# Designing a minibinder against the LexA repressor

The target is a LexA repressor from Chloroflexota, a member of the protein family that controls the bacterial SOS response to DNA damage. The binding site combines an exposed strand edge near its C-terminus with largely hydrophobic patches on neighbouring helices and loops.

Target sequence: MALSTRQKHILAFIREFIIDNGYPPSIREIGEAADISSTSVVNYNLKALEKKGLIARDRTVSRGIRLPDLIPRLPDISAGLMRIPLLGRIAAGEPIPVPDTDFSLFDGETIELAQGIFPDQEGMYALQVRGDSMIDALVNDGDIVVMKHQQHANNGDMVAAWIKDKEETTLKHFYLENDTVRLQPANPRMQPIFIPAVNVEIQGKVVMVIRQL

Starting binder, 92 residues: SDDDKDERYYVIRVYLYDKENDKFKGINLEPVKLEKGKKYAYFVHLPSLGPDAEFDIKIKVDKKGNVKVKVKIKSKRYKVVKVEAVYVKENQ

Co-folded model of the target and the binder:
């Protein structure tokens, strides 16, 4: 049996309240949100939601409503900050300055990220965009591009790619279609580039772009 | 100068509703150092969430140090359902 409009409203309110507050709403708060003055009517609708498995209730406590599919908690990120190397600049027509050595040996400028933002943090570095030459990736002058050093890519990855025939670096979404790579611009006004896979070198995967406005 | 002060960073945590999978997802965005009475604006693109996963982030810190964050996402797949600023201790 489908949910009534009132039951949909109640469920949505419970979900939003738990997300916002970290604890469930009381019966009174549900009534106020749904414009229901009778606690008997609120409880009738909660029973209907419970029978459908959309909520669970512990009637022995004041705020005993639970959502079985409650959003998973993120790991505690108060464990600190991590630093990644800021290796220089990225501009069209130049190779990316990617070191061949272990990043732990570098003593240059860094930027900070929270620990645990990315599941695999090895090989990460940052570049600052110089000029407007990367507009096909919707990346502006002064942006910070966070990279993961790797020479392979999955379909859909945003990559820094060296195009051997053009001697040009570009930031694009990567797709391998047979023996041809399609480099798809993020900018919808730009056409994709089709290049034989042997003529494309992946220099890194873009994992984040940061712009302070 | 803050040579003798503990630095305090906030991570912007965004809770998203994934319309394709009918599930919620939580993500952590960039760390920011926030000062009382200041405003901040950031743009973040996370390609791992899709080519249109672009976030516009606005932060206001009142005179008492209370932090308010607004996040908009340009995505057909995700809806922002909650945002919070979570601070990170220097020596965790």
């Amino acid at each position: 049996m489908a949910l009534s409009t009132r039951q949909k409203h109640i469920l949505a309110f419970i979900r939003e309240f738990i997300i916002d507050n970290g604890y469930p709403p009381s019966i009174r708060e549900i009534g106020e949100a749904a414009d229901i003055s009778s606690t008997s009517v609120v409880n009738y609708n909660l029973k209907a939601l419970e029978k459908k498995g959309l909520i669970a209730r512990d009637r022995t406590v004041s705020r005993g409503i639970r959502l079985p599919d409650l959003i998973p908690r993120l790991p505690d990120i108060s464990a600190g900050l991590m630093r990644i190397p800021l290796l220089g600049r990225i501009a069209a027509g130049e190779p990316i300055p990617v070191p061949d050595t272990d990043f732990s040996l570098f003593d240059g400028e860094t930027i900070e990220l929270a620990q645990g933002i990315f599941p695999d943090q090895e090989g990460m570095y940052a570049l600052q965009v110089r000029g407007d030459s990367m507009i096909d990736a919707l990346v502006n002058d002064g942006d910070i591009v966070v990279m993961k050093h790797q020479q392979h890519a999955n379909n859909g990855d945003m990559v820094a790619a060296w195009i051997k025939d053009k001697e040009e670096t570009t930031l694009k979404h990567f797709y391998l279609e047979n023996d041809t790579v399609r480099l798809q611009p993020a900018n919808p006004r730009m056409q994709p580039i089709f290049i034989p896979a042997v003529n494309v070198e992946i220099q890194g995967k873009v994992v984040m772009v940061i712009r302070q406005l | 100068s803050d040579d003798d002060k503990d630095e305090r960073y906030y991570v912007i945590r965004v809770y998203l509703y994934d319309k394709e999978n009918d599930k919620f997802k939580g993500i952590n965005l960039e760390p920011v150092k926030l000062e009382k009475g200041k405003k901040y604006a950031y743009f973040v693109h996370l390609p791992s969430l899709g080519p249109d996963a672009e976030f516009d982030i606005k932060i206001k810190v009142d005179k008492k140090g209370n932090v308010k964050v607004k996040v908009k996402i340009k995505s057909k797949r995700y809806k922002v359902v909650k945002v919070e600023a979570v601070y990170v201790k220097e020596n965790q």

All structures and effects described here are computed predictions, untested by experiment.

In the starting design, Ala41, Phe43 and His45 in the binder's third strand form backbone hydrogen bonds with target Leu213, Arg211 and Val209, respectively. The binder's first two strands cover target residues including Ile19, Ile71, Leu74, Ile77 and Leu81. Each variant is made from the running best, initially this design, and compared with it. Replacements always refer to the binder.

## 1. F43P/H45W

The F43P/H45W variant is predicted to be a far weaker binder than the running best. Phe43 and His45 originally pair with target Arg211 and Val209, but the variant cannot be placed reliably on the target. Proline has no amide hydrogen and fits strands poorly, so disrupted pairing is a plausible cause, although the two replacements are not separated here.

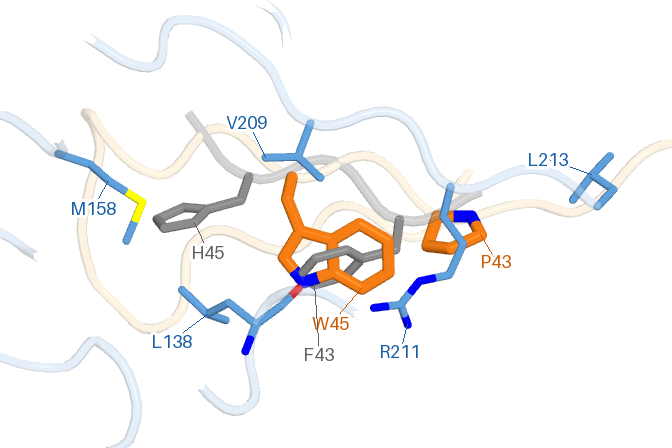
F43P/H45W near target Val209 and Arg211, with old side chains in gray, new ones in orange and target residues in blue. These views use one predicted model apiece and draw its polar contacts as dashes; a bond that most other predictions lack is treated as absent in the text.

## 2. F24I/Q92N

With F24I/Q92N, the binder's modelled hold on the target is neither tighter nor looser. In the second strand, Phe24 rests against target Arg15, Ile19 and Ile71, whereas Ile24 meets target Leu70 and Pro72. One set of hydrophobic contacts seems to substitute for another. The binder's terminal residue 92 has no lasting contact in either form.

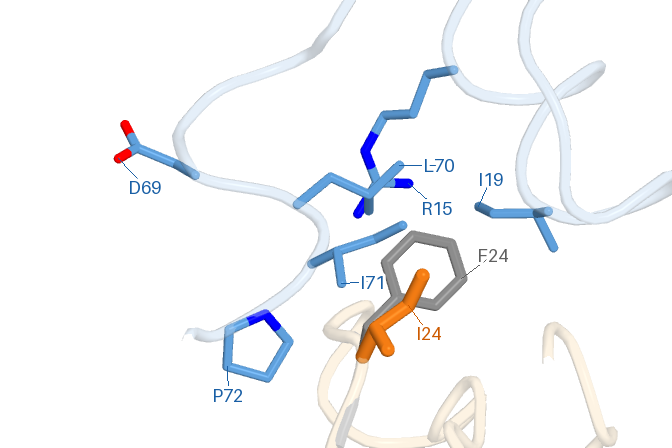
F24I beside target Arg15, Ile19, Leu70, Ile71 and Pro72.

## 3. K25Y/Q92S

In the K25Y/Q92S variant, predicted recognition of the target is poorer. Neither original residue touches the target steadily. Tyr25, in the second strand, only grazes target Pro75, and Ser92 stays free. The binder shifts, bringing its Phe24 against target Arg73 and Leu74, but these contacts do not clearly explain the loss.

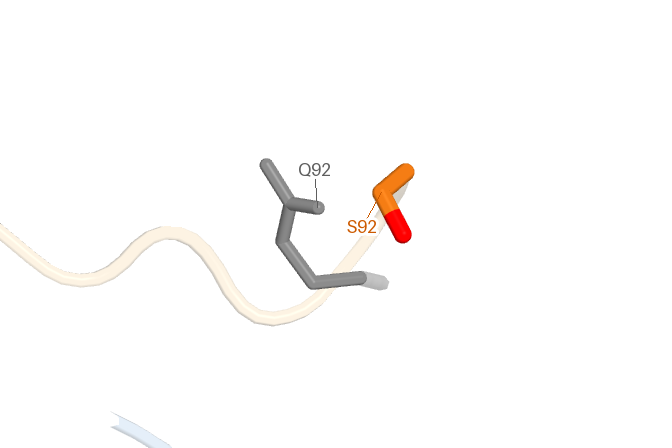
Q92S, with the old binder overlaid on the new pose and no target residue near enough to draw.

## 4. K25I/A41D

K25I/A41D gives a binder expected to be about as tight as the running best. Ile25, like the lysine, makes no stable contact. Asp41 keeps alanine's packing and backbone hydrogen bond with target Leu213, suggesting that this end of the third strand depends mainly on its backbone.

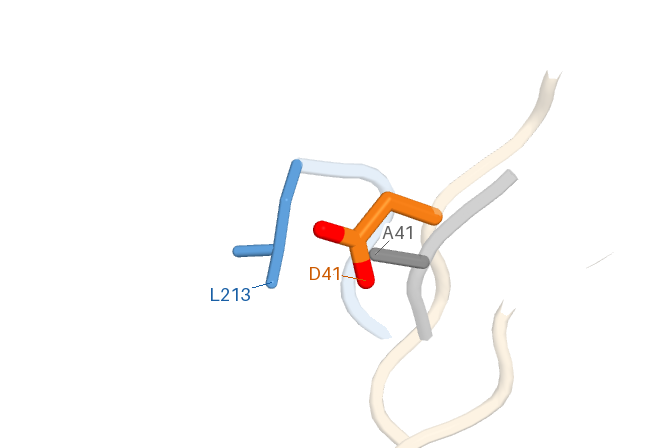
A41D next to target Leu213.

## 5. P51S/K82F

P51S/K82F leaves predicted binding on par with the running best. Loop residue 51 lies against target His173 as either proline or serine. In the sixth strand, Lys82 has no steady partner, and Phe82 merely brushes target Gly22, probably burying too little of its ring to matter.

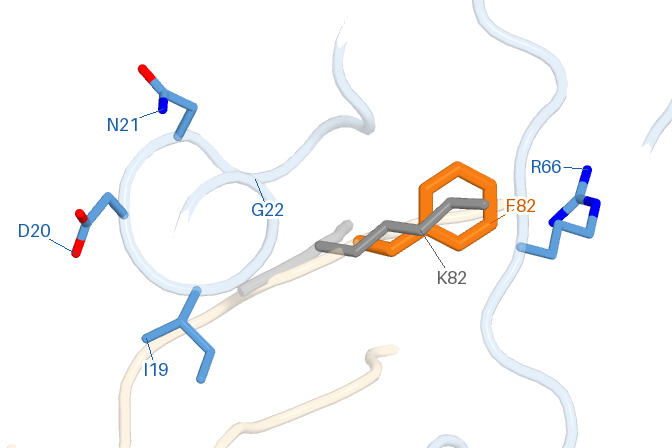
K82F near target Ile19, Gly22 and Arg66.

## 6. F43P/K82D

Consider F43P/K82D: relative to the running best, computed affinity is sharply lowered. No dependable bound arrangement emerges. Lys82 has no lasting contact to lose, whereas Phe43 pairs with target Arg211. Both variants containing Pro43 fare very badly, which points to proline interrupting the paired strand.

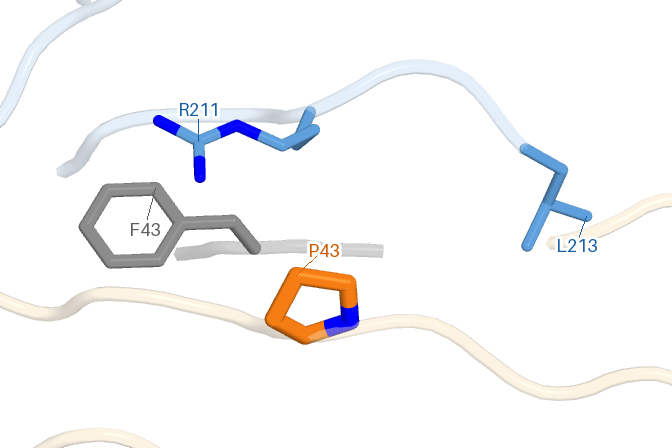
F43P beside target Arg211 and Leu213.

## 7. V11M/N28F

The V11M/N28F variant is predicted to bind much like the running best. In the first strand, Met11 keeps valine's contacts with target Ile77 and Ala114 and adds Leu81. In the second, Phe28 keeps target Ile77 and adds Leu74. The extra hydrophobic contact brings no evident benefit, so the starting design remains the running best.

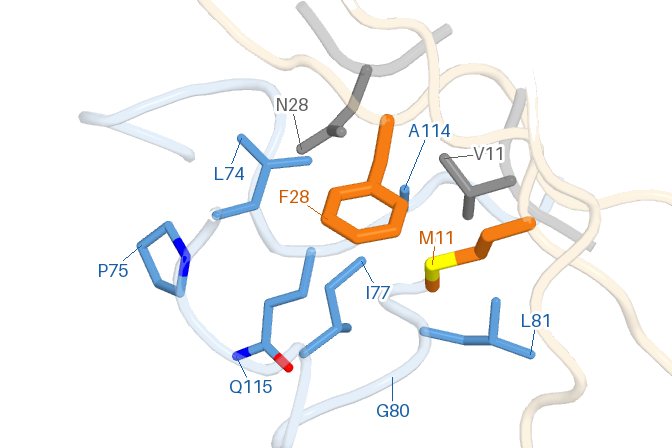
V11M/N28F among target Leu74, Ile77, Leu81 and Ala114.

## 8. P31M/K82Y

With P31M/K82Y, the modelled hold is far tighter, and this variant becomes the running best. In the second strand, Pro31 contacts target Leu81, Glu112 and Leu113; Met31 exchanges the glutamate contact for target Ala114. Tyr82 reaches target Ile71, where lysine had no steady partner. Binder Arg13, Asn28 and Lys79 also gain hydrogen bonds to the backbones of target Pro75, Gln115 and Ile19, respectively.

Removing proline may let the strand settle, and tyrosine may cover exposed hydrophobic surface, but neither replacement can take sole credit.

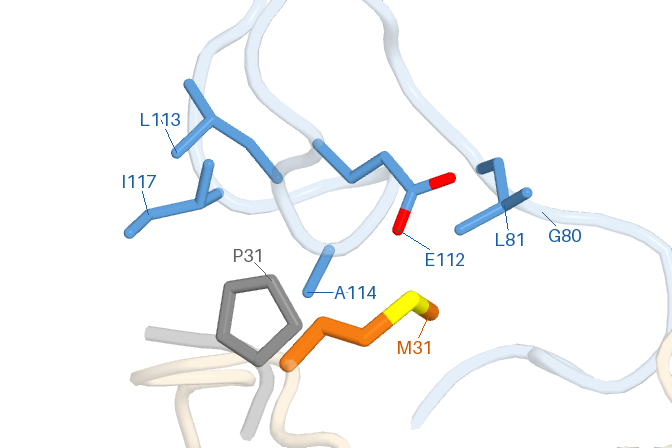
P31M beside target Leu81, Glu112, Leu113 and Ala114.

## 9. M31Y/H45W

In the M31Y/H45W variant, predicted recognition is better, and both replacements are carried forward with Tyr82. Tyr31 retains target Leu81 and Ala114 and trades Leu113 for Glu112. Trp45 preserves histidine's contacts with target Leu138 and Val209, including the backbone bond, and extends to target Met158, His173 and Val206.

The larger indole plausibly fills this mostly nonpolar patch better, though Tyr31 may contribute too. Tryptophan's acceptance here further implicates Pro43 in the first variant.

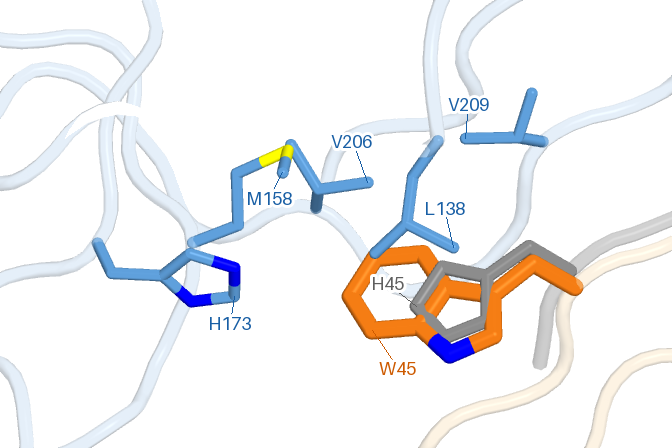
H45W among target Leu138, Met158, His173, Val206 and Val209.

## 10. V11I/D52E

V11I/D52E yields a binder computed to be about as tight as the running best. Ile11 meets the same target residues as valine, Ile77 and Ala114, and loop residue 52 remains unengaged. Binder Lys79 loses its hydrogen bond to target Ile19 at no apparent cost.

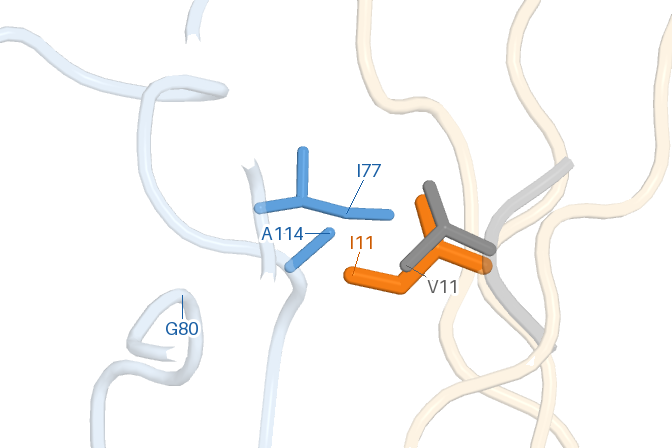
V11I near target Ile77, Gly80 and Ala114.

## 11. V11I/G26P

V11I/G26P puts expected binding on par with the running best. Residue 11 keeps target Ala114 but exchanges Ile77 for Ala79. Gly26 only skims target Pro72 and Leu74, while Pro26 sits against that leucine. This may offset losses elsewhere, including the bond from binder Arg13 to target Pro75. Proline's cost evidently depends on position, since this second-strand site accepts it.

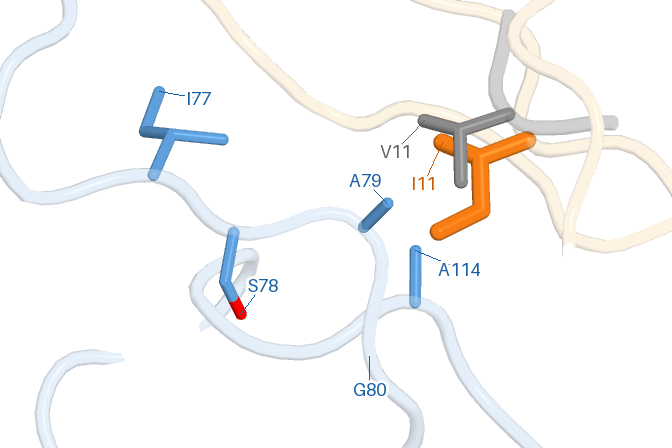
V11I beside target Ile77, Ala79 and Ala114.

## 12. F24H/E30A

Consider F24H/E30A: predicted affinity falls far below that of the running best. The binder adopts a different placement. His24 loses phenylalanine's contacts with target Ile19 and Leu70, and Ala30 loses glutamate's faint contacts with target Ala114 and Ile210. A polar histidine may suit the hydrophobic patch poorly, but either second-strand replacement could contribute.

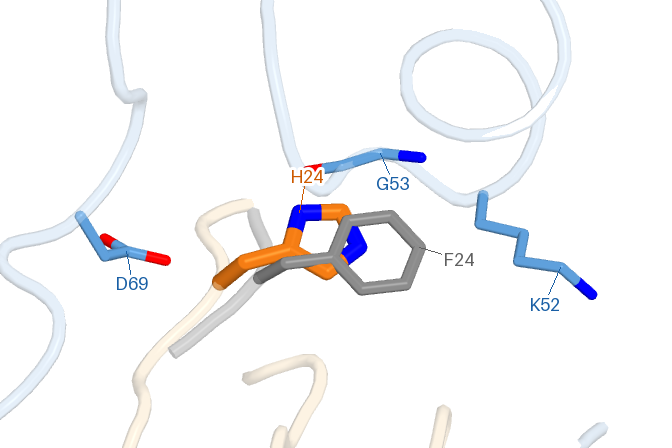
F24H, with the old binder overlaid on the new pose, near target Lys52, Gly53 and Asp69.

## 13. Y15F/V44Y

The Y15F/V44Y variant is essentially no different from the running best in modelled binding. In the first strand, Phe15 keeps tyrosine's contacts with target Ile71 and Leu74, so the hydroxyl appears dispensable. In the third, Tyr44 retains valine's partner, target Met208, and adds Ile210 without a net gain.

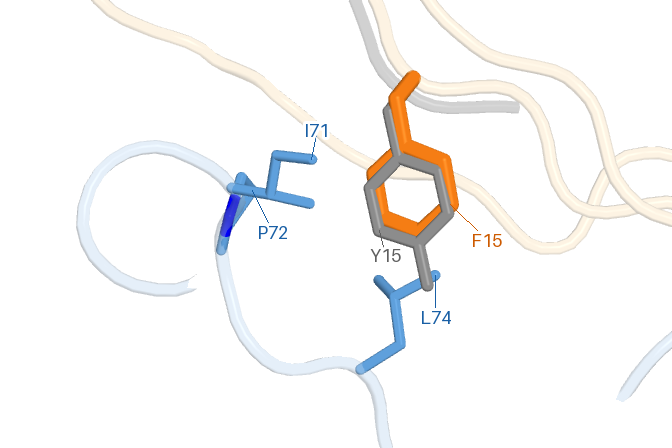
Y15F against target Ile71, Pro72 and Leu74.

## 14. I27L/Y82D

With I27L/Y82D, the predicted hold is neither tighter nor looser. Second-strand residue 27 goes from grazing target Leu74 to resting on Ile117. Tyr82 lies against target Ile18, Arg66 and Ile71 in the running best, whereas Asp82 forms a salt bridge with target Arg73. The new interactions may compensate for the ring, or the ring may contribute little.

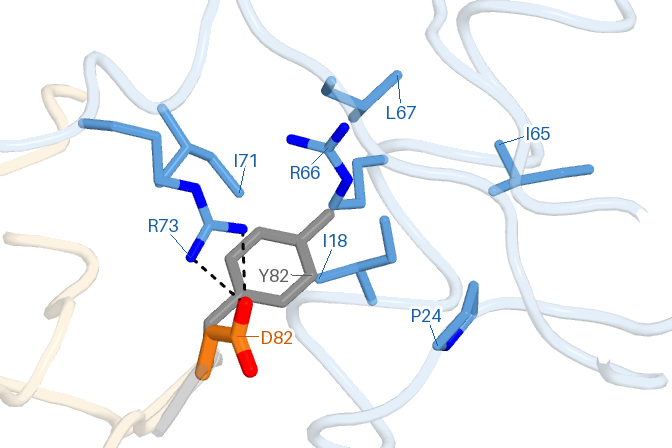
Y82D among target Ile18, Arg66, Ile71 and Arg73.

## 15. W45E/Y82K

In the W45E/Y82K variant, computed recognition is poorer. Glu45 keeps the packing and backbone bond with target Val209 but gives up Leu138, Met158, His173 and Val206. Lys82 retains none of tyrosine's steady contacts. A charged carboxylate is probably a poor substitute for indole on this patch, although the loss cannot be divided between the two replacements.

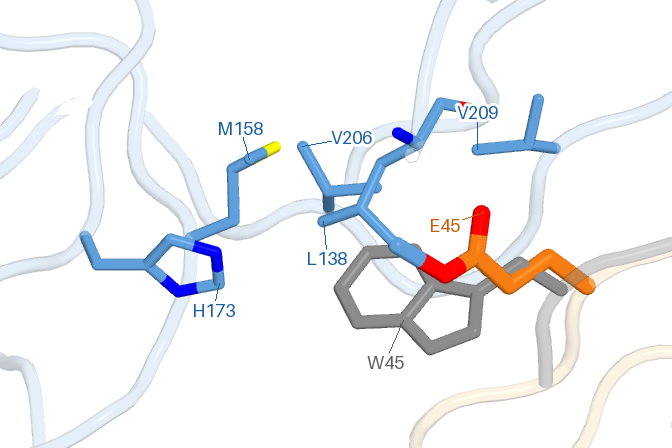
W45E facing target Leu138, Met158, His173, Val206 and Val209.

## 16. L29M/Y42H

L29M/Y42H produces a binder predicted to be about as tight as the running best. Second-strand residue 29 stays at the fringe of target Ile117 and Met208, and His42 lies against target Gln212 just as tyrosine does. Unchanged contacts are consistent with the level outcome.

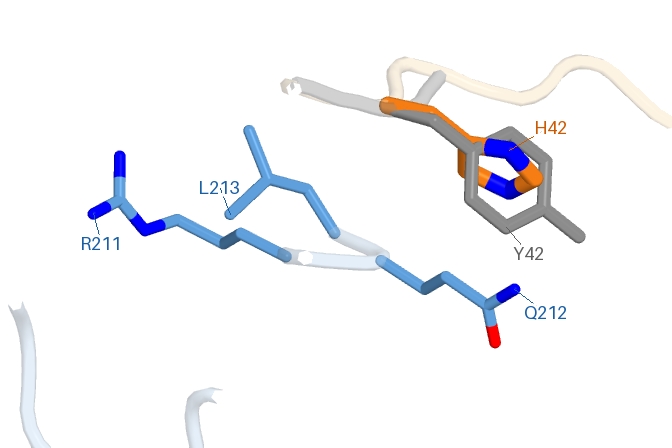
Y42H alongside target Arg211, Gln212 and Leu213.

## 17. F24L/F43W

F24L/F43W leaves modelled binding on par with the running best. Leu24 keeps target Leu70 and exchanges Ile19 for Pro72. Like the earlier isoleucine, it suggests that this position needs hydrophobicity more than a ring. Trp43 preserves the pairing with target Arg211 and adds Leu138 and Val209, but binder Glu54 loses its own contact with that leucine, perhaps cancelling any gain.

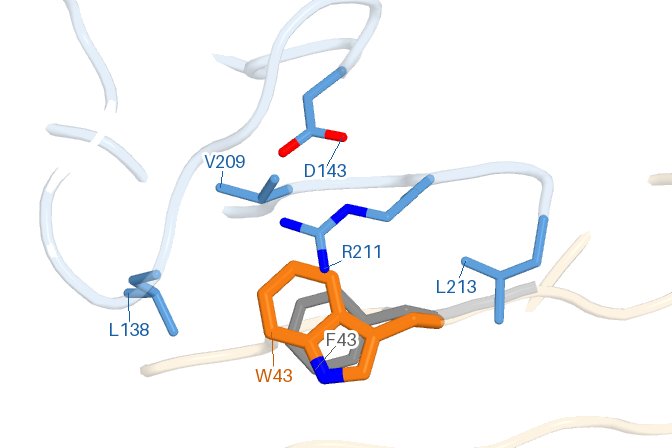
F43W near target Leu138, Val209 and Arg211.

## 18. Y15H/Y17F

Consider Y15H/Y17F: expected affinity is neither raised nor lowered appreciably. His15 leaves target Ile71 and Leu74 for Leu70 and Pro72, hydrogen bonding to the Leu70 backbone. Phe17, also in the first strand, keeps tyrosine's contact with target Ile19. The new bond may help balance those lost elsewhere to target Pro75 and Asp20.

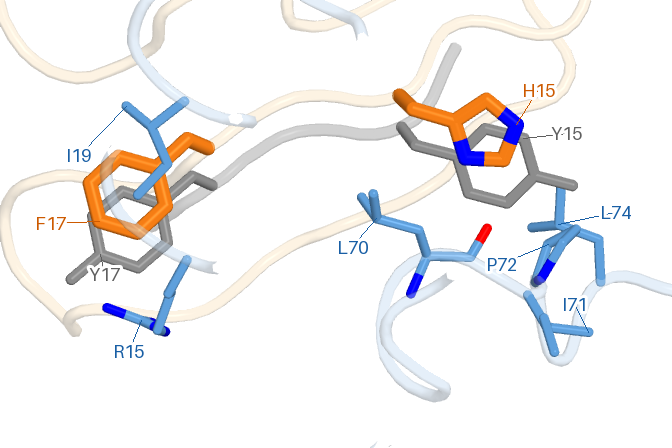
Y15H/Y17F near target Ile19, Leu70, Ile71, Pro72 and Leu74.

## What this target wants from a binder

The overall best design is variant 9, which carries P31Y/H45W/K82Y relative to the start and is predicted to bind far better.

Final sequence: SDDDKDERYYVIRVYLYDKENDKFKGINLEYVKLEKGKKYAYFVWLPSLGPDAEFDIKIKVDKKGNVKVKVKIKSKRYKVVYVEAVYVKENQ

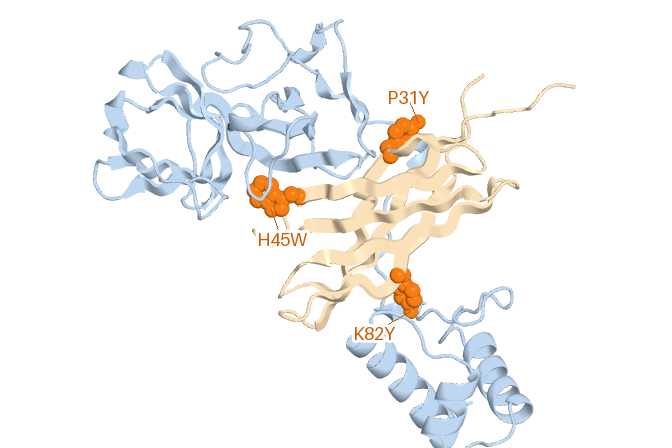
The whole final complex, with the target in pale blue, the binder in pale orange and side chains that differ from the start as orange spheres.

The predictions favor an unbroken strand at binder positions 41 to 45, paired with the target's Val209 to Leu213 edge. A large aromatic residue at 45 appears to suit the patch around target Leu138, Met158 and Val206, while position 43 accepts phenylalanine or tryptophan.

Beyond that strand, they favor a hydrophobic residue at binder position 24, near target Leu70, and tyrosine or methionine at 31, against target Leu81 and Ala114. Tyrosine at 82 accompanies the largest gain, though aspartate can form an alternative contact. Binder position 11 accepts valine, isoleucine or methionine, and added bulk there or at 28 and 44 brings no predicted advantage.

The clearest thing to avoid is proline at 43. Histidine at 24, glutamate at 45 and tyrosine at 25 also occur in designs predicted to bind more weakly, although each comes with a second replacement that may share the responsibility.